Scientist: A tyrosine on one strand of our target, a SpoVG family protein, touches two helices of the starting minibinder.

The target sequence is MATTKKKQQETTTPQVEARIDRLVDGDFKTKAFASATIGGAFAVHGIRVIESDKGRFISMPQDSYKKNGETKYNDTFHAITAEARNALVDAVNDAYEQKLQEQQEQKGDAPDQAMSQQM

The starting binder is QSFSTNTLVIDYLADAFLKAKTKAEADRYAAEARAELRRRVDDPDLDSIFDSQDKILRRNFGLN

The two are predicted to dock like this:
Amino acid sequence: MATTKKKQQETTTPQVEARIDRLVDGDFKTKAFASATIGGAFAVHGIRVIESDKGRFISMPQDSYKKNGETKYNDTFHAITAEARNALVDAVNDAYEQKLQEQQEQKGDAPDQAMSQQM
Amino acid sequence: QSFSTNTLVIDYLADAFLKAKTKAEADRYAAEARAELRRRVDDPDLDSIFDSQDKILRRNFGLN
């Protein structure tokens, strides 16, 4: 087969940094809300970490609206390349795992001194 | 009710797309998810919410 030209492409994927804005309590599959900083210049909010027994999914920000009495949703932000989507998802997943680890070390994995002394 | 339905739709579609290895599998698993949601959820907005989230989540998973 002749070389299928795949021209050298400039990367267009900016740096993505993410942070967990809060962990969610309660009986919801949404486990956390996250924000991302894109290229050090833009911030996006309303990213959700969703987790079920089938795995974890990172949900992009959405708005709801009604049309003819029916509820519909639309995203307000999304990656348009696979590379950008993976960078965003990876950044959020890493932040989520770090946040869970920090929470466990502070609350569940290392009980406060008063609790340890009583036991 | 619509909030609860939306959460379930997202969960089912995310699970479908998490396990799919091809677009054809994604299509099949999404159809199965809708069928199961129709059996479990009594919400007149179910199909509208599902259609919205199917479009959004395929984009997010890179399945377009």

How do they fit together?

Colleague: Every structure and effect on binding here is a computed estimate, plausible but not measured. That tyrosine, target Y73, meets binder N6 on helix 1 and I49, S52 and I56 on helix 3. Helix 1 also lies against target F28, K29 and I50, while helix 3 reaches target F57, M60 and D75.

Scientist: Is L18->I + L57->G + N60->W expected to keep, gain or lose binding?

Colleague: Likely to keep it, so the start remains the working design. Binder I18 retains the leucine's contacts and adds target F57. G57 gives up that ring, while W60 stays on it and trades target M60 for R85. Gains and losses may cancel.

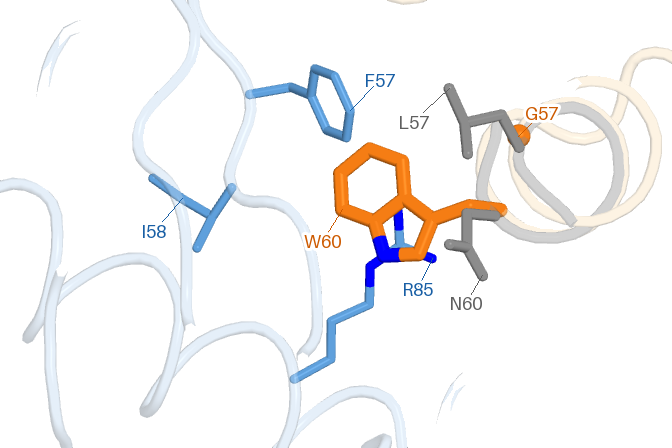
Binder N60->W + L57->G near target F57, I58 and R85, with the old binder laid onto the new pose, old side chains gray, new ones orange and target residues blue. In every panel, a dashed line is a polar contact in that particular model; the text counts only contacts that most of the models share.

Scientist: Should S52->L bind worse than the working design?

Colleague: Yes, it is predicted to be far worse. The binder's serine hydrogen-bonds to the backbone of target Y73, and the mutant has no reliable pose. Leucine's side chain cannot make that bond, which probably explains the loss.

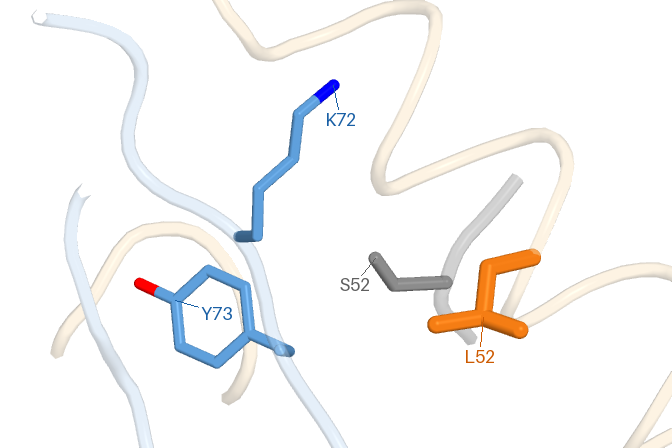
Binder S52->L beside target K72 and Y73.

Scientist: Tag D15->A + S52->D as better, worse or a tie.

Colleague: Worse, by prediction, and its placement is uncertain. Alanine cannot reproduce the hydrogen bond from binder D15 to target S52, and aspartate cannot donate one to the target Y73 backbone. Either change could be responsible.

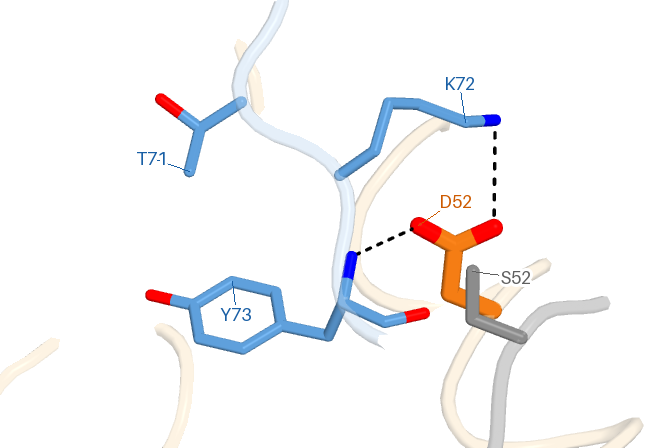
Binder S52->D beside target T71, K72 and Y73.

Scientist: Does N6->F + D11->S keep, gain or lose binding?

Colleague: Likely to lose a great deal. Binder N6 rests on target Y73 and D11 on target K29, but the mutant cannot be placed confidently. The added ring may crowd the tyrosine, or the lysine may miss its acidic neighbour.

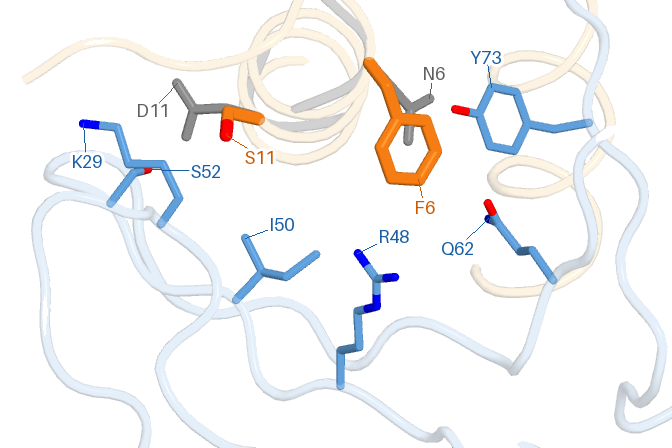
Binder N6->F + D11->S, laid onto the earlier pose, near target K29, R48, I50 and Y73.

Scientist: Would N60->Q bind worse than the working design?

Colleague: No, it is predicted to bind far better, and it becomes the working design. Glutamine touches target F57 and M60, as asparagine does. The gains appear on helix 1, where binder T7 hydrogen-bonds to target R48, I10 leans on that arginine, and L8 meets target F28. Binder R59 leaves target H78. One extra methylene may let the whole binder settle differently, though the local contacts alone don't explain the gain.

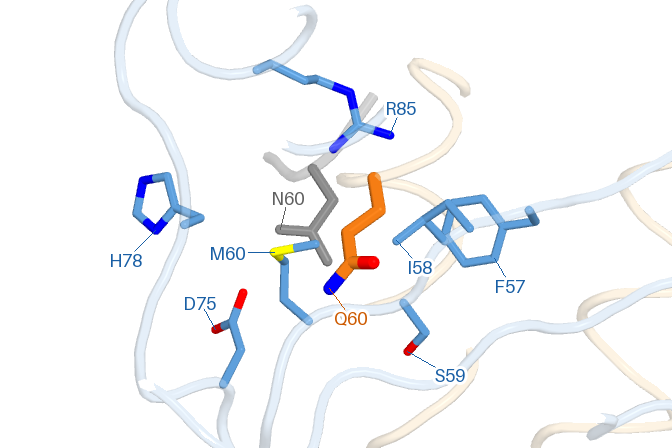
Binder N60->Q among target F57, S59, M60 and D75.

Scientist: Better, worse or a tie for S48->E + S52->N + Q60->E?

Colleague: Far worse in the prediction. Binder N52 keeps the bond to the target Y73 backbone, and E60 adds bonds to target S59 and M60. However, binder E48 puts a negative charge beside target E70, and contacts with target T71 disappear. Repulsion is a plausible contributor.

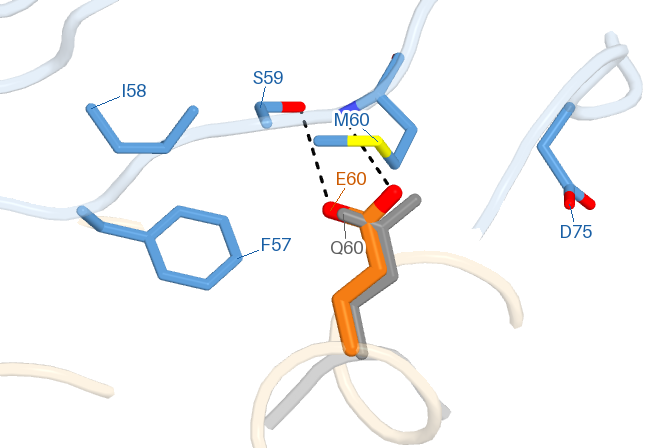
Binder Q60->E beside target F57, S59, M60 and D75.

Scientist: Is D11->K expected to keep, gain or lose binding?

Colleague: Likely to lose heavily. In the working design, D11 hydrogen-bonds to target T30 and to the backbone of K29 and T30. With lysine, no dependable pose emerges. A short carboxylate can accept bonds from this loop, whereas a long cation cannot and may repel target K29.

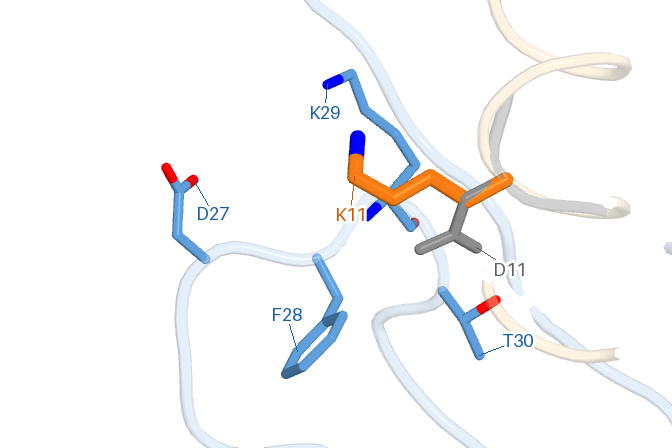
Binder D11->K, laid onto the earlier pose, beside target F28, K29 and T30.

Scientist: Should T7->N bind worse?

Colleague: Yes, it is modelled as worse. Asparagine still hydrogen-bonds to target R48, but binder I10 loses that arginine, L8 loses target F28, and D11 loses a bond to target T30. Threonine's branched shape may help seat its neighbours.

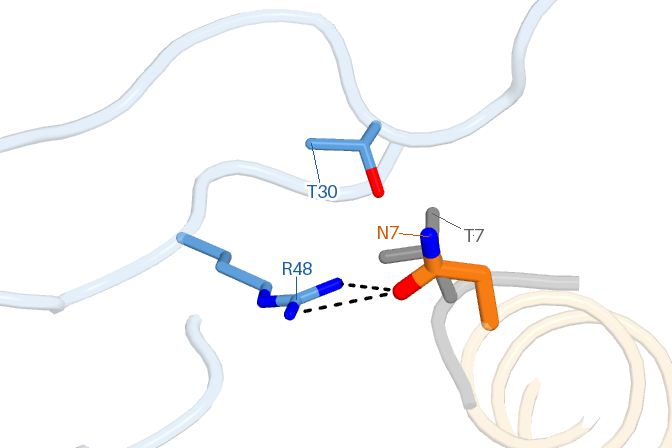
Binder T7->N near target T30 and R48.

Scientist: How would you tag I10->V: better, worse or a tie?

Colleague: Far worse, as computed. Isoleucine lies against target R48, while valine only grazes target I50. Binder T7 also loses its bond to the arginine, and packing on target F28 and T30 recedes. One carbon of reach seems to support this whole stretch of helix.

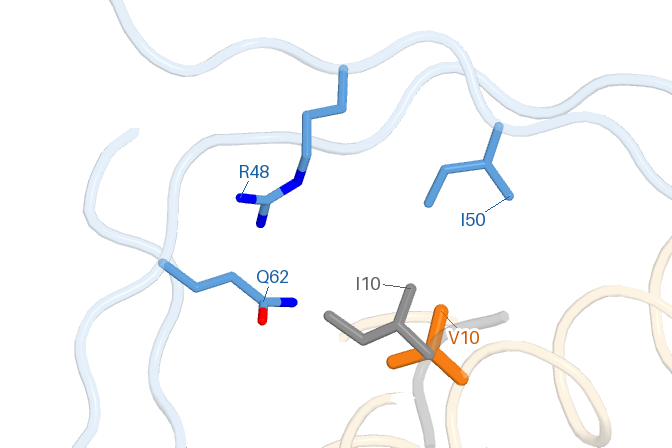
Binder I10->V near target R48, I50 and Q62.

Scientist: Does S48->R + S52->N keep, gain or lose binding?

Colleague: Likely to gain, and both changes carry forward. Binder R48 forms a salt bridge with target E70, and both positions keep their bonds to the target backbone, although binder D45 and I49 leave target T71. The contrast with the earlier glutamate suggests that charge matters here, but neither change is tested alone.

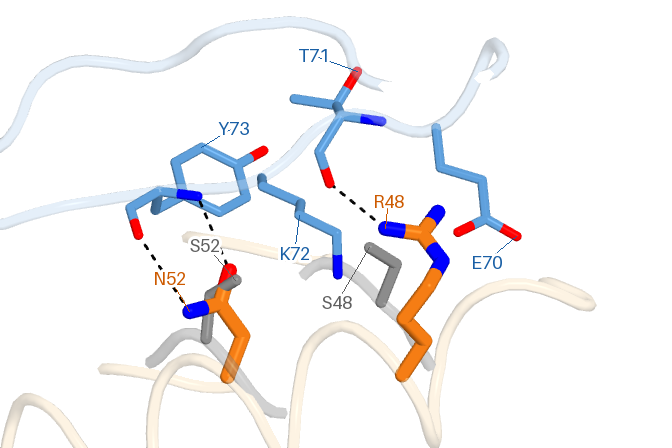
Binder S48->R + S52->N along target E70, T71, K72 and Y73.

Scientist: Would N6->Y + I56->Y bind worse than this working design?

Colleague: Yes, the prediction is far worse, with no trustworthy pose. Binder N6 touches target Y73, and I56 nestles among target Q62, Y73, N74 and D75. Two large rings may overfill the space around that tyrosine.

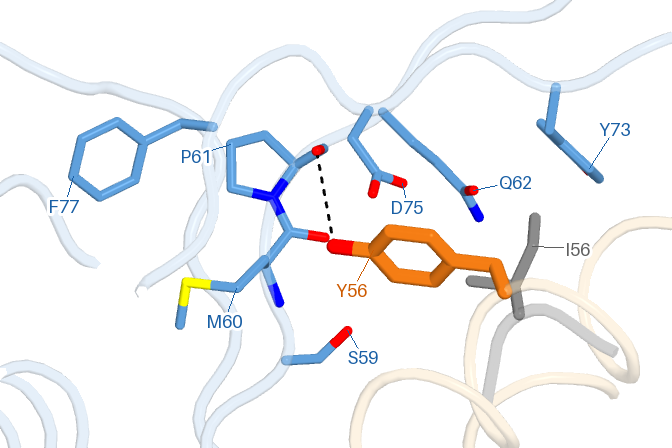
Binder I56->Y among target Q62, Y73, D75 and F77.

Scientist: Tag S4->E + V9->I + D15->E as better, worse or a tie.

Colleague: Better, by prediction, and all three join the working design. Binder E4 reaches target F28, where serine has no steady contact, and position 9 has none before or after. Binder E15 keeps the hydrogen bond to target S52 and adds a salt bridge to K29, though it remains near the target's acidic D53. Its longer reach may help, but the credit cannot be divided.

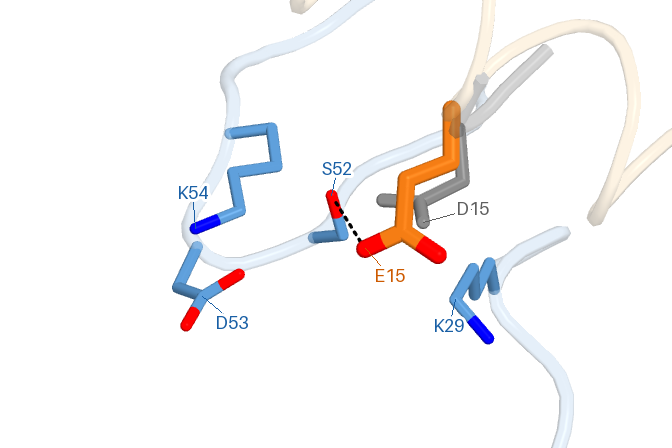
Binder D15->E among target K29, S52, D53 and K54.

Scientist: Is D11->Y + Q60->H expected to keep, gain or lose binding?

Colleague: Likely to lose a lot, and its position on the target is unresolved. Tyrosine replaces the carboxylate bonded to the target's K29 and T30 loop, while histidine replaces a glutamine now bonded to target S59 and the M60 backbone. Rigid rings may fit either spot poorly.

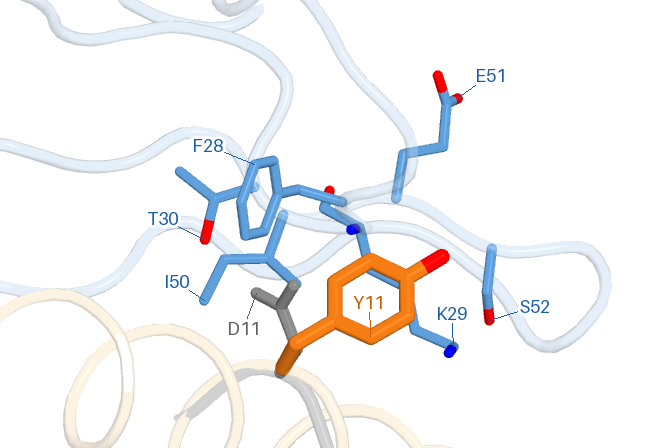
Binder D11->Y, laid onto the earlier pose, near target F28, K29, T30 and I50.

Scientist: Should L8->R + I56->A + F61->Y bind worse?

Colleague: Yes, it is expected to be far worse. Binder R8 adds a salt bridge to target D27, and Y61 bonds to the target I58 backbone. But A56 only brushes target Q62 and D75, and binder Q60 loses target F57 and S59. New polar contacts apparently fail to repay the lost packing, though no single change is isolated.

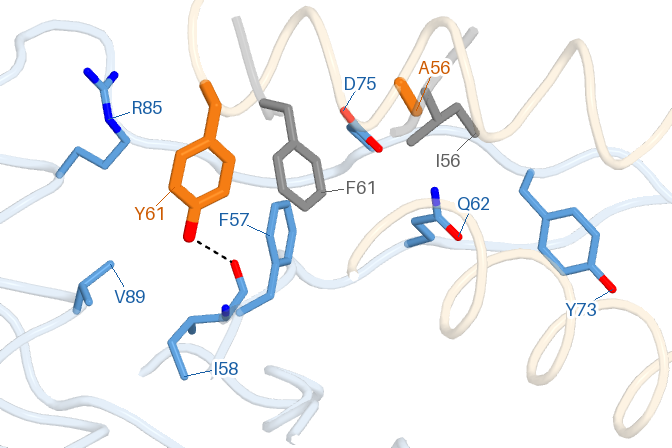
Binder I56->A + F61->Y near target F57, I58, Q62, Y73 and D75.

Scientist: Better, worse or a tie for E4->Y + T7->W + R48->E on the binder?

Colleague: Far worse, as modelled. Binder Y4 hardly reaches target F28. W7 covers target V24, F28 and F33 but gives up the hydrogen bond to target R48. Binder E48 swaps the salt bridge with target E70 for likely repulsion and loses the T71 backbone bond. Any of these could contribute.

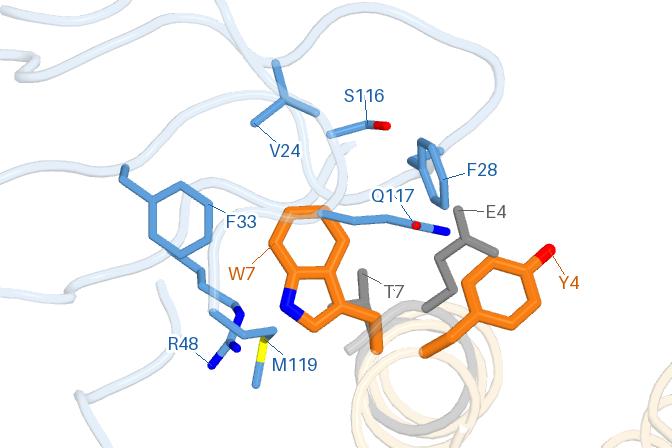
Binder T7->W + E4->Y near target V24, F28, F33 and R48.

Scientist: Does K19->N + L57->H keep, gain or lose binding?

Colleague: Likely to lose it by a wide margin, with no convincing pose. Binder K19 rests on target K54, while L57 only skims target F57, S59 and Q62. Such light contacts don't explain so large a drop.

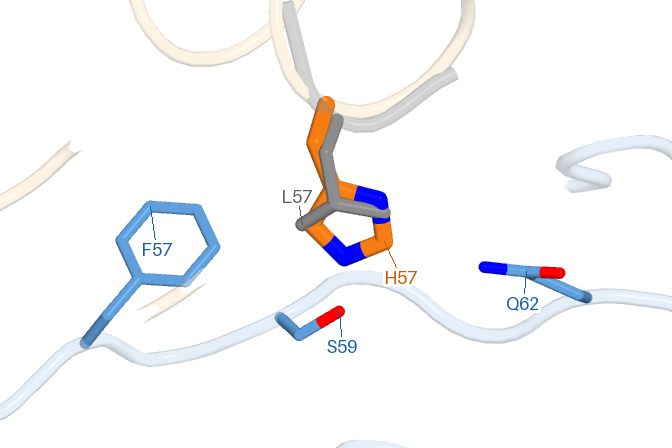
Binder L57->H, laid onto the earlier pose, near target F57, S59 and Q62.

Scientist: Would N52->Q + Q60->E bind worse than the working design?

Colleague: Yes, it is predicted to be worse. Binder Q52 bonds to the backbone of target T71 and Y73 but stops packing against the tyrosine. E60 retains the glutamine's contacts, while binder I56 loses target D75. Poorer packing or the added negative charge may be the cost.

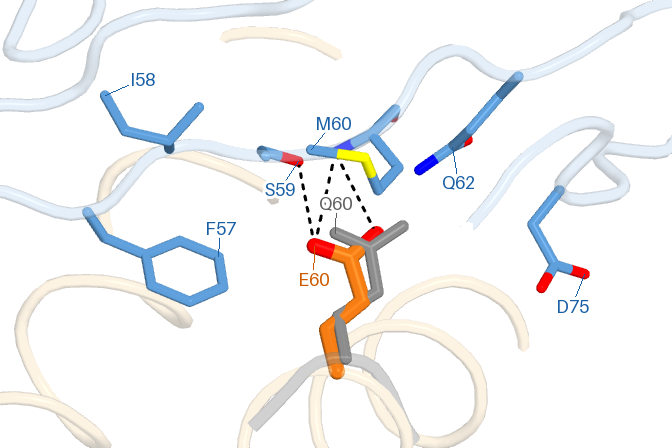
Binder Q60->E among target F57, S59, M60, Q62 and D75.

Scientist: Which design comes out best overall?

Colleague: The one carrying S4->E + V9->I + D15->E + S48->R + S52->N + N60->Q. It is predicted to bind far better than the start, with a confidently modelled interface.

Its sequence is QSFETNTLIIDYLAEAFLKAKTKAEADRYAAEARAELRRRVDDPDLDRIFDNQDKILRRQFGLN

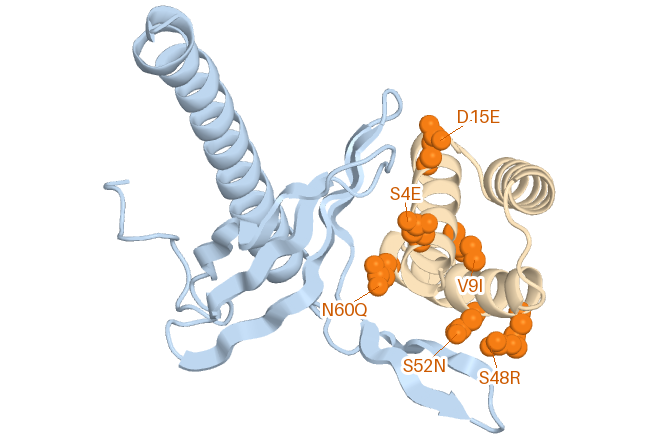
The final complex, with the target pale blue, the binder pale orange and side chains that differ from the start as orange spheres.

Scientist: What does this target want from a binder?

Colleague: On binder helix 1, the predictions favor threonine at 7 and isoleucine at 10 against target R48, and aspartate at 11 for the target's K29 and T30 loop. Single changes support each of these. Glutamates at 4 and 15, reaching target F28 and K29, are favored only as part of a group.

On helix 3, they favor a compact hydrogen-bond donor at 52, serine or asparagine, for the target Y73 backbone, and glutamine at 60 against target F57, S59 and M60. Combined changes also point to a positive residue at 48 facing target E70, and a medium-sized hydrophobic one at 56 beside target Y73. Binder R59 pairs with target D75 and Q53 bonds to target Q62, but neither is varied.

The predictions discourage shortening binder position 10, reversing the charge at 11 or putting leucine at 52. Acids at 48 or 60 and aromatic rings at 6, 7, 11 or 56 appear only in losing combinations, so they warrant caution. An added contact is not enough when the packing around it is lost.